# Nanobody edits against CMRF35-like molecule 7

The target was CMRF35-like molecule 7 from Aplocheiloidei: MKIRLIITIFLLGGLWETEALTGDVGQKVTIKCVHSYADTNVKYFCSGACSDRDVLITSRKPDSSGKYSIKDEGNTFYVTISDLKLEDSGTYWCGIERVGADTFVKVILTVKQSE

The starting nanobody, numbered sequentially like the target, was: QVQLVESGGGLVQAGGSLRLSCAVSGRDFSKLNTGWFRQAPGKEREFVAGIRVALETTYVADSAKGRFTISRDNAKNSVYLQMDSLKPEDTALYYCAASEGRPDVPVFSVEGFDYWGQGTQVTVSS

In silico complex, binder last:
């Protein structure tokens, strides 16, 4: 698995914690999301701009999708994306619901066809 | 266009109760976050209680915990605020608000809400 770190600056030179992952078509990938002070918080996984409508799965319904699943271990949670397609490539976010602004880890997924 | 219409405000004695209602139209209510904010004269608008639909979570501000309860009825496209044990410091203009949930601001902030009602006055006398 190749890992590429991509730093994206969105707000006046701000830096984002970024994870880069590669997966193969037809396989699955597991993303490790690590957050401080999140033991009991609601965890979620979202795509694109991560508005609430972009939420794919949450720790409150961790097995509600055949495509996505989440395992919440407190300050660490794992998201599995199954049956990868080329169109699954893109930007995703590991989100933690907080009283104030939510916190995020950015995930860049690249799906490749096997040779 | 999203419209929010509040009702249920009024004058009540300290220790009393009121129930605020907000009817929401113009968008799929089942997808909207909803909440109540309030503004007393000379103060900033502040969060009171809210429901975040995508995460199925409910929040109540510390000043209202144990006294106020937020609820919603999807069949009536309505959100409610039950206010018990009212105090004079609860006197304010109460606003219903809705949002689609943006990630770049705190969800339950004035900046995080896209649609606002006109407000309903709650006055608590001693």
């Amino acid at each position: 698995m190749k890992i590429r770190l991509i730093i994206t600056i969105f707000l006046l030179g701000g830096l984002w914690e970024t994870e880069a992952l590669t997966g193969d078509v037809g396989q699955k990938v597991t993303i490790k999301c690590v957050h401080s002070y999140a033991d009991t918080n609601v965890k979620y996984f979202c795509s694109g701009a991560c508005s609430d409508r972009d939420v794919l799965i949450t720790s409150r319904k961790p097995d509600s999708s055949g495509k996505y699943s989440i395992k919440d271990e407190g300050n660490t949670f794992y998201v599995t994306i199954s049956d990868l397609k080329l169109e699954d490539s893109g930007t995703y976010w590991c989100g933690i619901e907080r009283v104030g602004a939510d916190t995020f880890v950015k995930v860049i997924l690249t799906v490749k066809q096997s040779e | 266009q999203v419209q929010l219409v509040e009702s249920g405000g009024g004058l009540v004695q300290a220790g009393g109760s009121l129930r605020l209602s907000c009817a929401v139209s113009g968008r799929d209510f089942s997808k909207l976050n909803t909440g109540w904010f309030r503004q007393a004269p000379g103060k900033e608008r502040e969060f009171v209680a809210g429901i975040r639909v995508a995460l199925e979570t409910t929040y109540v501000a510390d000043s209202a915990k144990g006294r106020f309860t937020i609820s919603r009825d999807n069949a009536k496209n309505s959100v409610y605020l039950q206010m018990d044990s009212l105090k004079p410091e609860d006197t304010a203009l109460y606003y219903c608000a809705a949002s689609e949930g943006r990630p770049d601001v705190p969800v339950f902030s004035v900046e995080g809400f896209d649609y606002w009602g006109q407000g309903t006055q709650v006055t608590v006398s001693s």

All structures and outcomes here came from computational prediction, and none was measured in an experiment.

## Design 1: N to D at position 33, T to N at position 57, P to D at position 106

In terms of predicted binding, these edits were a large step backward from the starting nanobody, which remained the baseline. Binder N33 had hydrogen-bonded to target D52, binder T57 had bonded to and packed against target E97, and binder P106 had rested on target G100 and A101. The variant could not be placed reliably. Two new carboxylates may have been repelled by the acidic site, but no edit could be blamed individually.

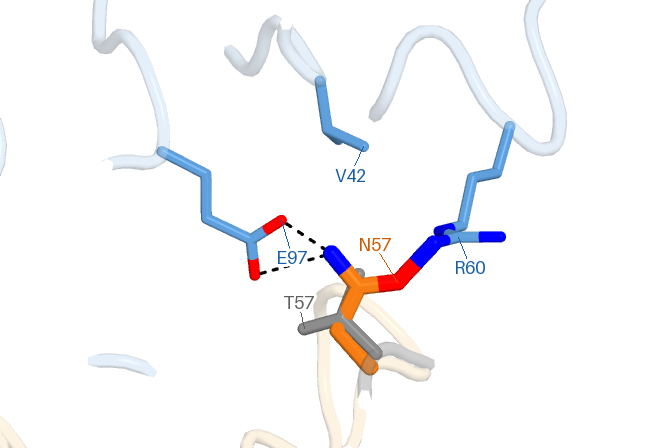
T to N at position 57, with the old side chain in gray, the new one in orange and target V42, R60 and E97 in blue. Dashes in these pictures mark polar contacts in a single prediction; the text goes by what most predictions agree on, which may be fewer bonds.

## Design 2: L to A at position 55

The binder was modified through L to A at position 55, and its predicted affinity fell. In the baseline, this CDR2 leucine lay against target Y44 and E97, and its backbone hydrogen-bonded to target R60. The variant had no dependable pose and was dropped. Alanine was probably too short to supply the same packing.

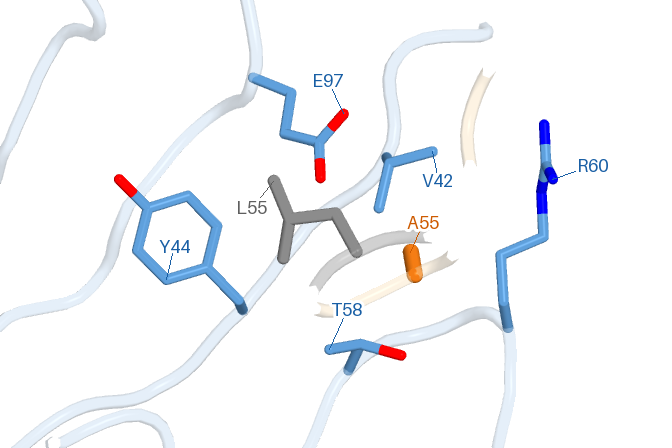
L to A at position 55, near target Y44, R60 and E97.

## Design 3: E to Y at position 56, G to V at position 101, V to N at position 105

The predicted effect of these edits on binding: probable impairment, and a large one. Binder E56 had formed a salt bridge with target K61, binder G101 had shared a backbone hydrogen bond with target D52, and binder V105 had only grazed target A101. Without a trustworthy model of the new complex, the loss could not be traced to any one contact. The baseline stayed.

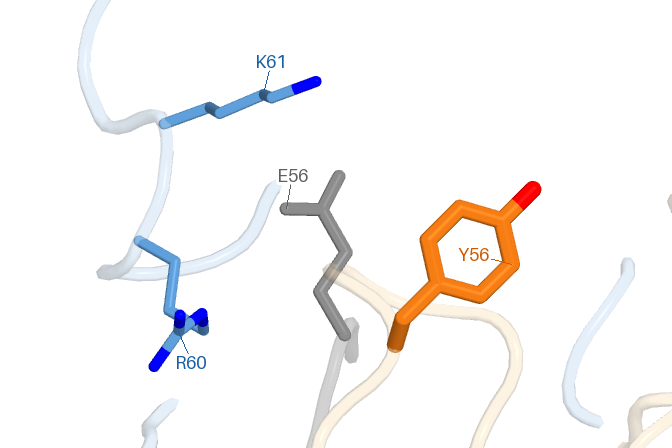
E to Y at position 56, with the variant laid onto the earlier pose beside target R60 and K61.

## Design 4: E to Y at position 56

For predicted binding, E to Y at position 56 alone was a large improvement over the baseline, and it was carried forward. The CDR2 glutamate had engaged only target K61, whereas tyrosine spread across target T58, R60 and K61. A broad ring lying against the nonpolar portions of these side chains was apparently worth more than an ion pair.

Binder L55 also gained packing with target V55 but lost its backbone bond to target R60, and binder E100 lost a salt bridge with target R53. The result suggested that the loss in design 3 had involved position 101, position 105 or both.

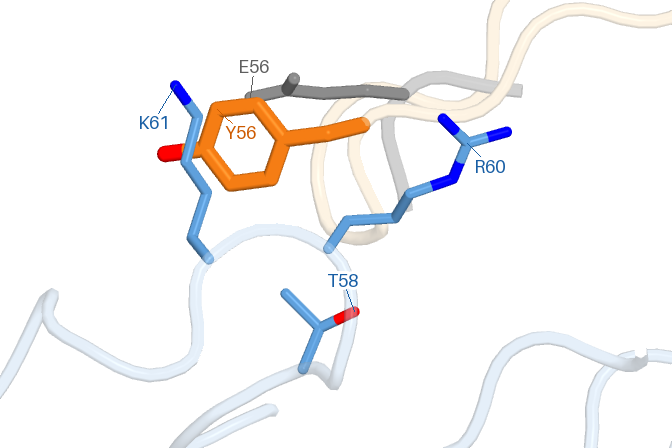
E to Y at position 56, near target T58, R60 and K61.

## Design 5: L to Y at position 55

With L to Y at position 55, the binder's predicted affinity fell sharply, so leucine was retained. It had been nestled against target Y44, V55 and E97, while the tyrosine variant found no convincing placement. Since alanine had also done worse, this spot seemed to suit a medium-sized aliphatic side chain, with enough reach to pack but less bulk than a ring.

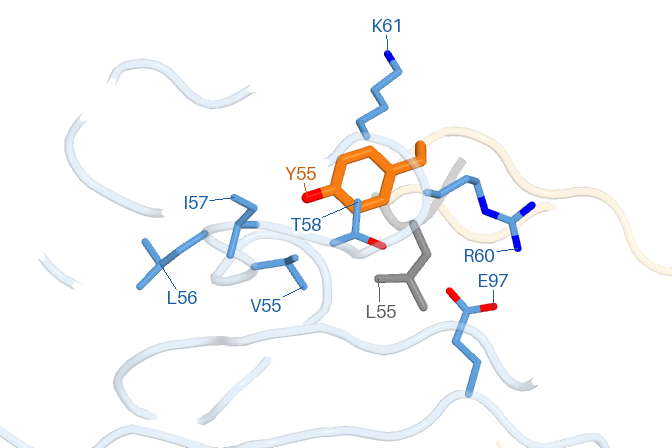
L to Y at position 55, near target V55, T58, R60 and E97.

## Design 6: D to G at position 104

The computed verdict on D to G at position 104: probable improvement. The CDR3 aspartate had made no lasting contact, and glycine only brushed target A101, so direct contacts did not explain the gain. Removing a negative charge near an acidic surface, or freeing the loop's backbone, may have helped. This design became the baseline.

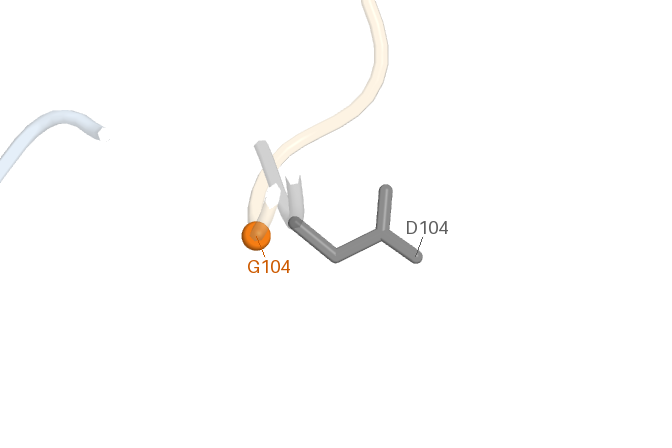
D to G at position 104, with no target residue close enough to be drawn.

## Design 7: P to R at position 103, P to G at position 106, F to H at position 108

In terms of modelled binding, these CDR3 edits improved on the baseline, and all three were kept. Binder P103 had packed against target C50 and F104. Arginine preserved both contacts, reached target W93 and hydrogen-bonded to the backbone of target A49, as suits a long side chain that can lie along aromatic rings and donate hydrogen bonds at its tip.

Binder G106 gave up proline's contacts with target G100 and A101, while binder H108 met target V99, where phenylalanine had made no stable contact. New backbone hydrogen bonds also joined binder L55 to target T58 and binder G104 to target D102. This design alone could not apportion the credit.

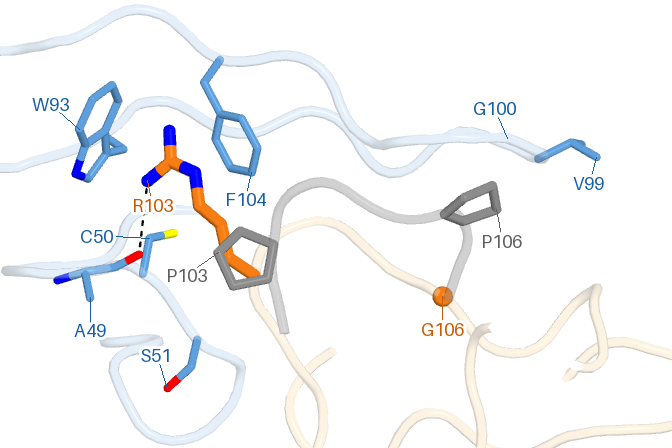
P to R at position 103 and P to G at position 106, near target A49, C50, W93, G100 and F104.

## Design 8: T to E at position 57, R to F at position 102, G to M at position 104

After these edits, the binder's expected affinity dropped steeply, and none was kept. Binder T57 had packed against target V42, R60 and E97 and hydrogen-bonded to the last of these. Binder R102 had skimmed target S51 and D52, and binder G104 had bonded to the backbone of target D102. No reliable pose emerged. Charge repulsion from target E97 and the loss of glycine's flexibility were both plausible causes.

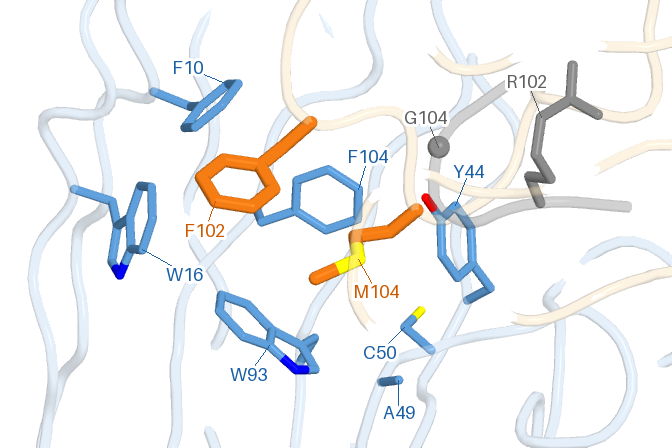
G to M at position 104 and R to F at position 102, near target Y44, C50, W93 and F104.

## Design 9: H to F at position 108

The prediction for H to F at position 108: probable impairment. Restoring phenylalanine removed the contact with target V99, and the backbone bond between binder G104 and target D102 went with it. This reversal isolated one edit from design 7 and indicated that histidine contributed, perhaps because its smaller, polar ring let CDR3 settle against the target. Histidine stayed in the baseline.

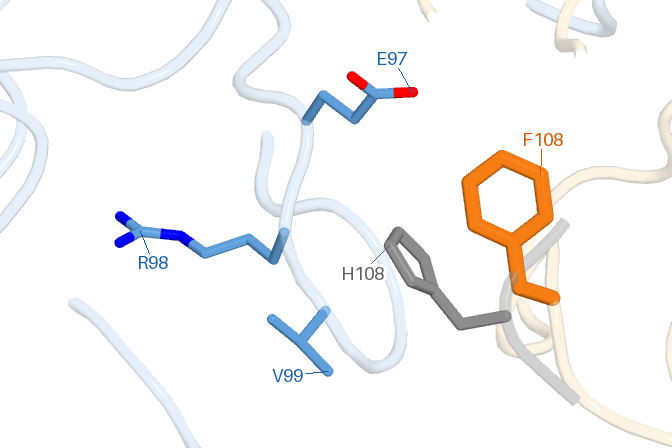
H to F at position 108, near target E97, R98 and V99.

## Design 10: A to H at position 54, R to E at position 103, G to W at position 104

For computed binding, this combination was a major setback, and the baseline stood. Binder H54 kept alanine's contacts with target D52 and V55 and added target R53. Binder E103, however, only grazed target A49, C50 and S51, without arginine's hydrogen bond or aromatic packing. Binder W104 lost the backbone bond to target D102. The contacts pointed to CDR3 as the likely source of the damage, without separating its two edits.

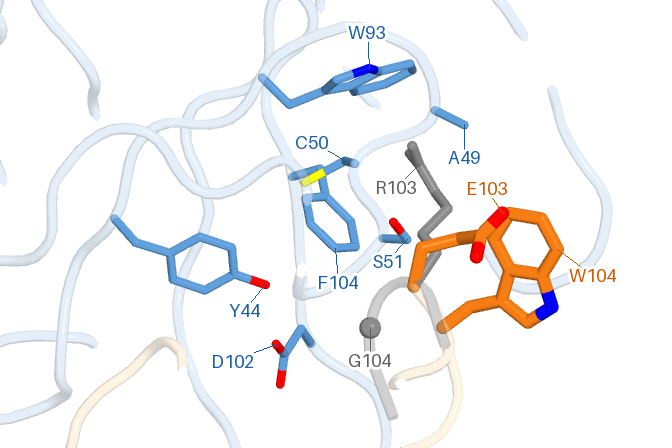
R to E at position 103 and G to W at position 104, near target A49, C50, W93, D102 and F104.

## Design 11: A to K at position 54, Y to H at position 56, R to E at position 103

The binder was modified at these three positions, and its predicted affinity fell far below that of the baseline, which was retained. Binder K54 touched target D52 but no longer target V55. Binder H56 held only target K61, giving up target T58 and R60. Binder E103 again made just glancing contact with target A49, C50 and S51. Packing thinned at every edited site, so each edit may have contributed.

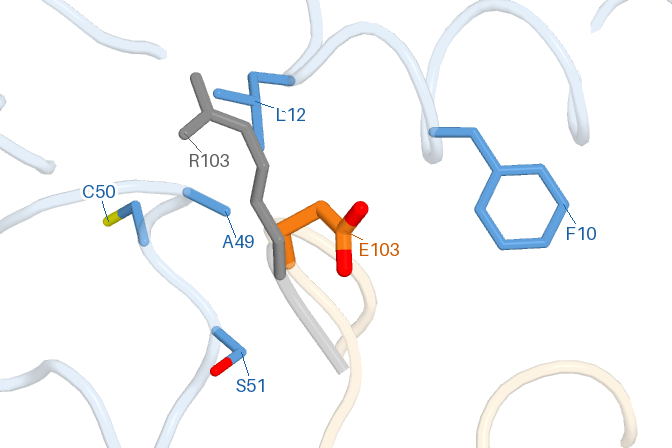
R to E at position 103, with the old binder laid onto the new pose near target A49, C50 and S51.

## Design 12: R to F at position 103, G to F at position 104, E to D at position 111

The modelled effect of these edits: probable impairment, by a wide margin. Binder F103 made no persistent contact, suggesting that an aromatic ring was not enough to engage target W93 and F104. Binder F104 merely brushed target A101, in place of glycine's bond to target D102, and binder G101 lost its backbone bond to target D52. Binder position 111 had no stable contact before or after. The edits were discarded.

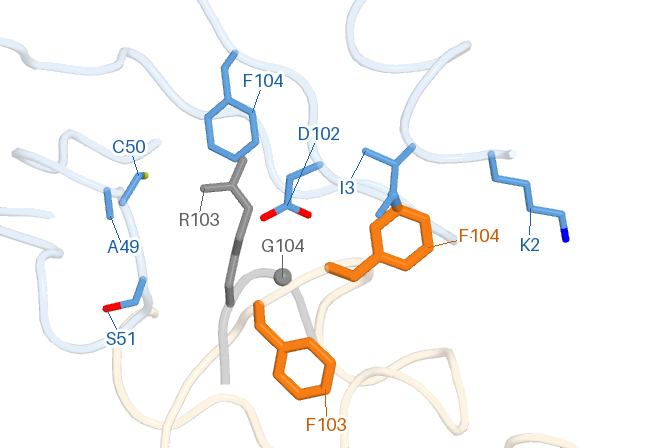
R to F at position 103 and G to F at position 104, near target A49, C50, D102 and F104.

## Design 13: R to K at position 52, Y to E at position 56, G to N at position 101

In predicted binding, these edits were a long step backward, and the baseline was unchanged. Binder R52 had formed salt bridges with target D52, E97 and D102, a network that lysine's single amino group might struggle to span. The design also undid the favorable edit of design 4 and added a side chain where binder G101 met the backbone of target D52. Its pose was too uncertain to show which contacts survived.

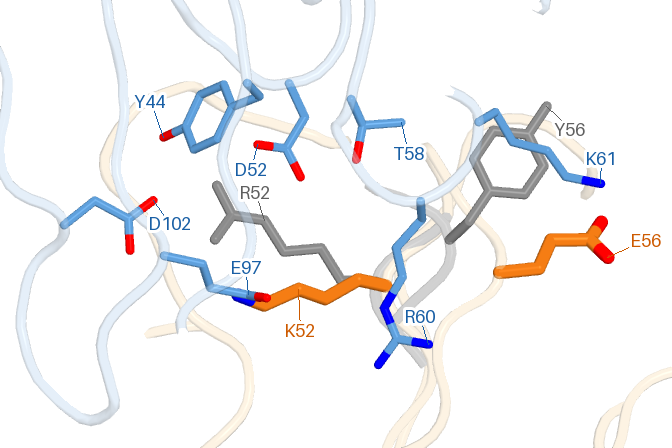
R to K at position 52 and Y to E at position 56, with the variant laid onto the earlier pose near target D52, K61, E97 and D102.

## Design 14: G to D at position 101, R to Y at position 102, R to N at position 103

With this stretch of CDR3 rewritten, computed affinity fell greatly, and the edits were set aside. Binder D101 packed against target S51 and D52 and bonded to the latter's backbone, but brought two negative charges close together. Binder Y102 gained hydrogen bonds to target D52 and D102, while binder N103 lost arginine's contacts. Binder A54 also left target V55, and binder G104 lost its bond to target D102. The new bonds apparently could not offset the repulsion and lost contacts.

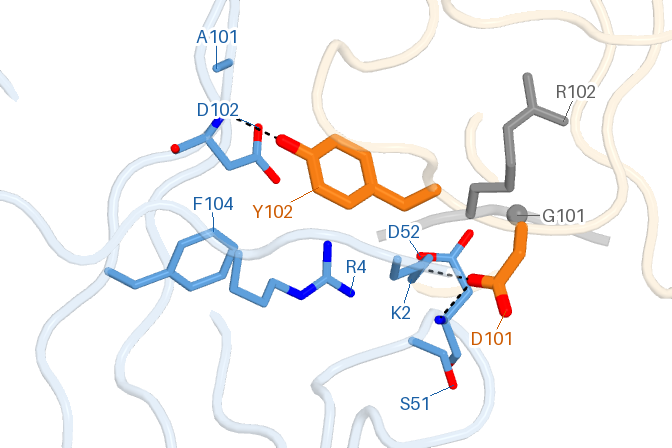
G to D at position 101 and R to Y at position 102, near target S51, D52 and D102.

## Design 15: G to F at position 101

The predicted result of G to F at position 101: probable impairment. The ring packed against target D52 and R53, but glycine's backbone bond to target D52 disappeared. Although binder L55 gained contact with target V42, binder Y56 lost target R60 and binder T57 lost its hold on target E97. Making room for a side chain here probably shifted CDR2 as well. The baseline kept glycine.

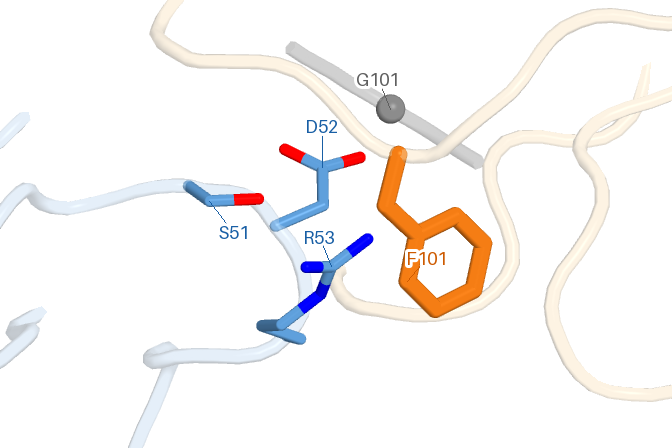
G to F at position 101, near target S51, D52 and R53.

## Design 16: R to H at position 52

In terms of expected binding, R to H at position 52 was a large step backward from the baseline, and arginine stayed. Histidine hydrogen-bonded to target D52 and E97, but the salt bridges with those residues and target D102 were gone. Binder Y56 again lost target R60, and binder T57 lost target E97. Being shorter and mostly neutral, histidine seemed a poor match for the acidic cluster.

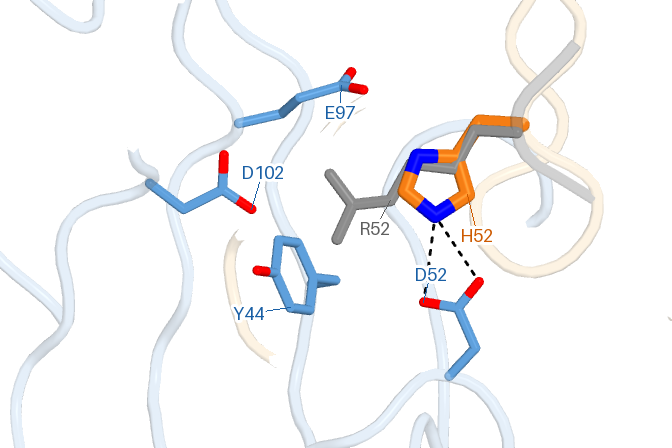
R to H at position 52, near target Y44, D52, E97 and D102.

## The final design

Design 7 was the best overall, with a confidently modelled interface and far better predicted binding than the start. It carried E to Y at position 56, P to R at position 103, D to G at position 104, P to G at position 106 and F to H at position 108.

Its sequence was: QVQLVESGGGLVQAGGSLRLSCAVSGRDFSKLNTGWFRQAPGKEREFVAGIRVALYTTYVADSAKGRFTISRDNAKNSVYLQMDSLKPEDTALYYCAASEGRRGVGVHSVEGFDYWGQGTQVTVSS

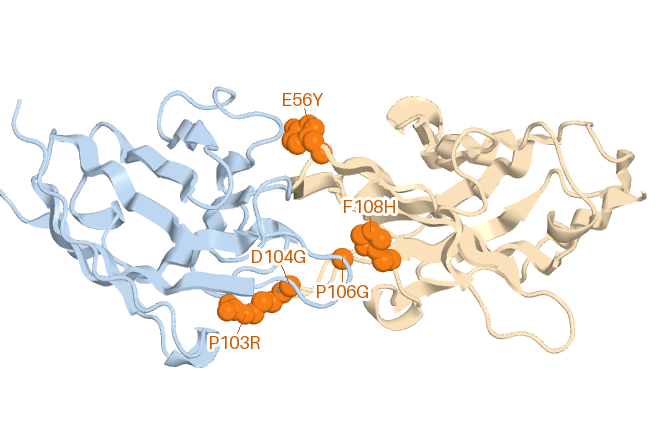
The final complex, with the target in pale blue, the binder in pale orange and side chains that differ from the start as orange spheres.

## What the predictions favored

In CDR2, the predictions favored arginine at position 52 to pair with target D52, E97 and D102, a medium-sized hydrophobic leucine at position 55, and tyrosine at position 56 to cover target T58, R60 and K61. Around them, the small binder A54 packed against target D52 and V55, and the neutral, polar binder residues N33, T57 and Y59 hydrogen-bonded to the acidic cluster, though none of these four was edited alone.

In CDR3, they favored glycine at positions 101 and 104, whose backbones bonded to target D52 and D102, and histidine at position 108 against target V99. Arginine at position 103 made the fullest contact with target A49, C50, W93 and F104, although its effect was never isolated.

The predictions argued against weakening the binder's positive charge at position 52, making position 55 much smaller or larger, and adding side chains at positions 101 or 104. Mostly on the evidence of combined edits, they also disfavored new negative charges facing this acidic site.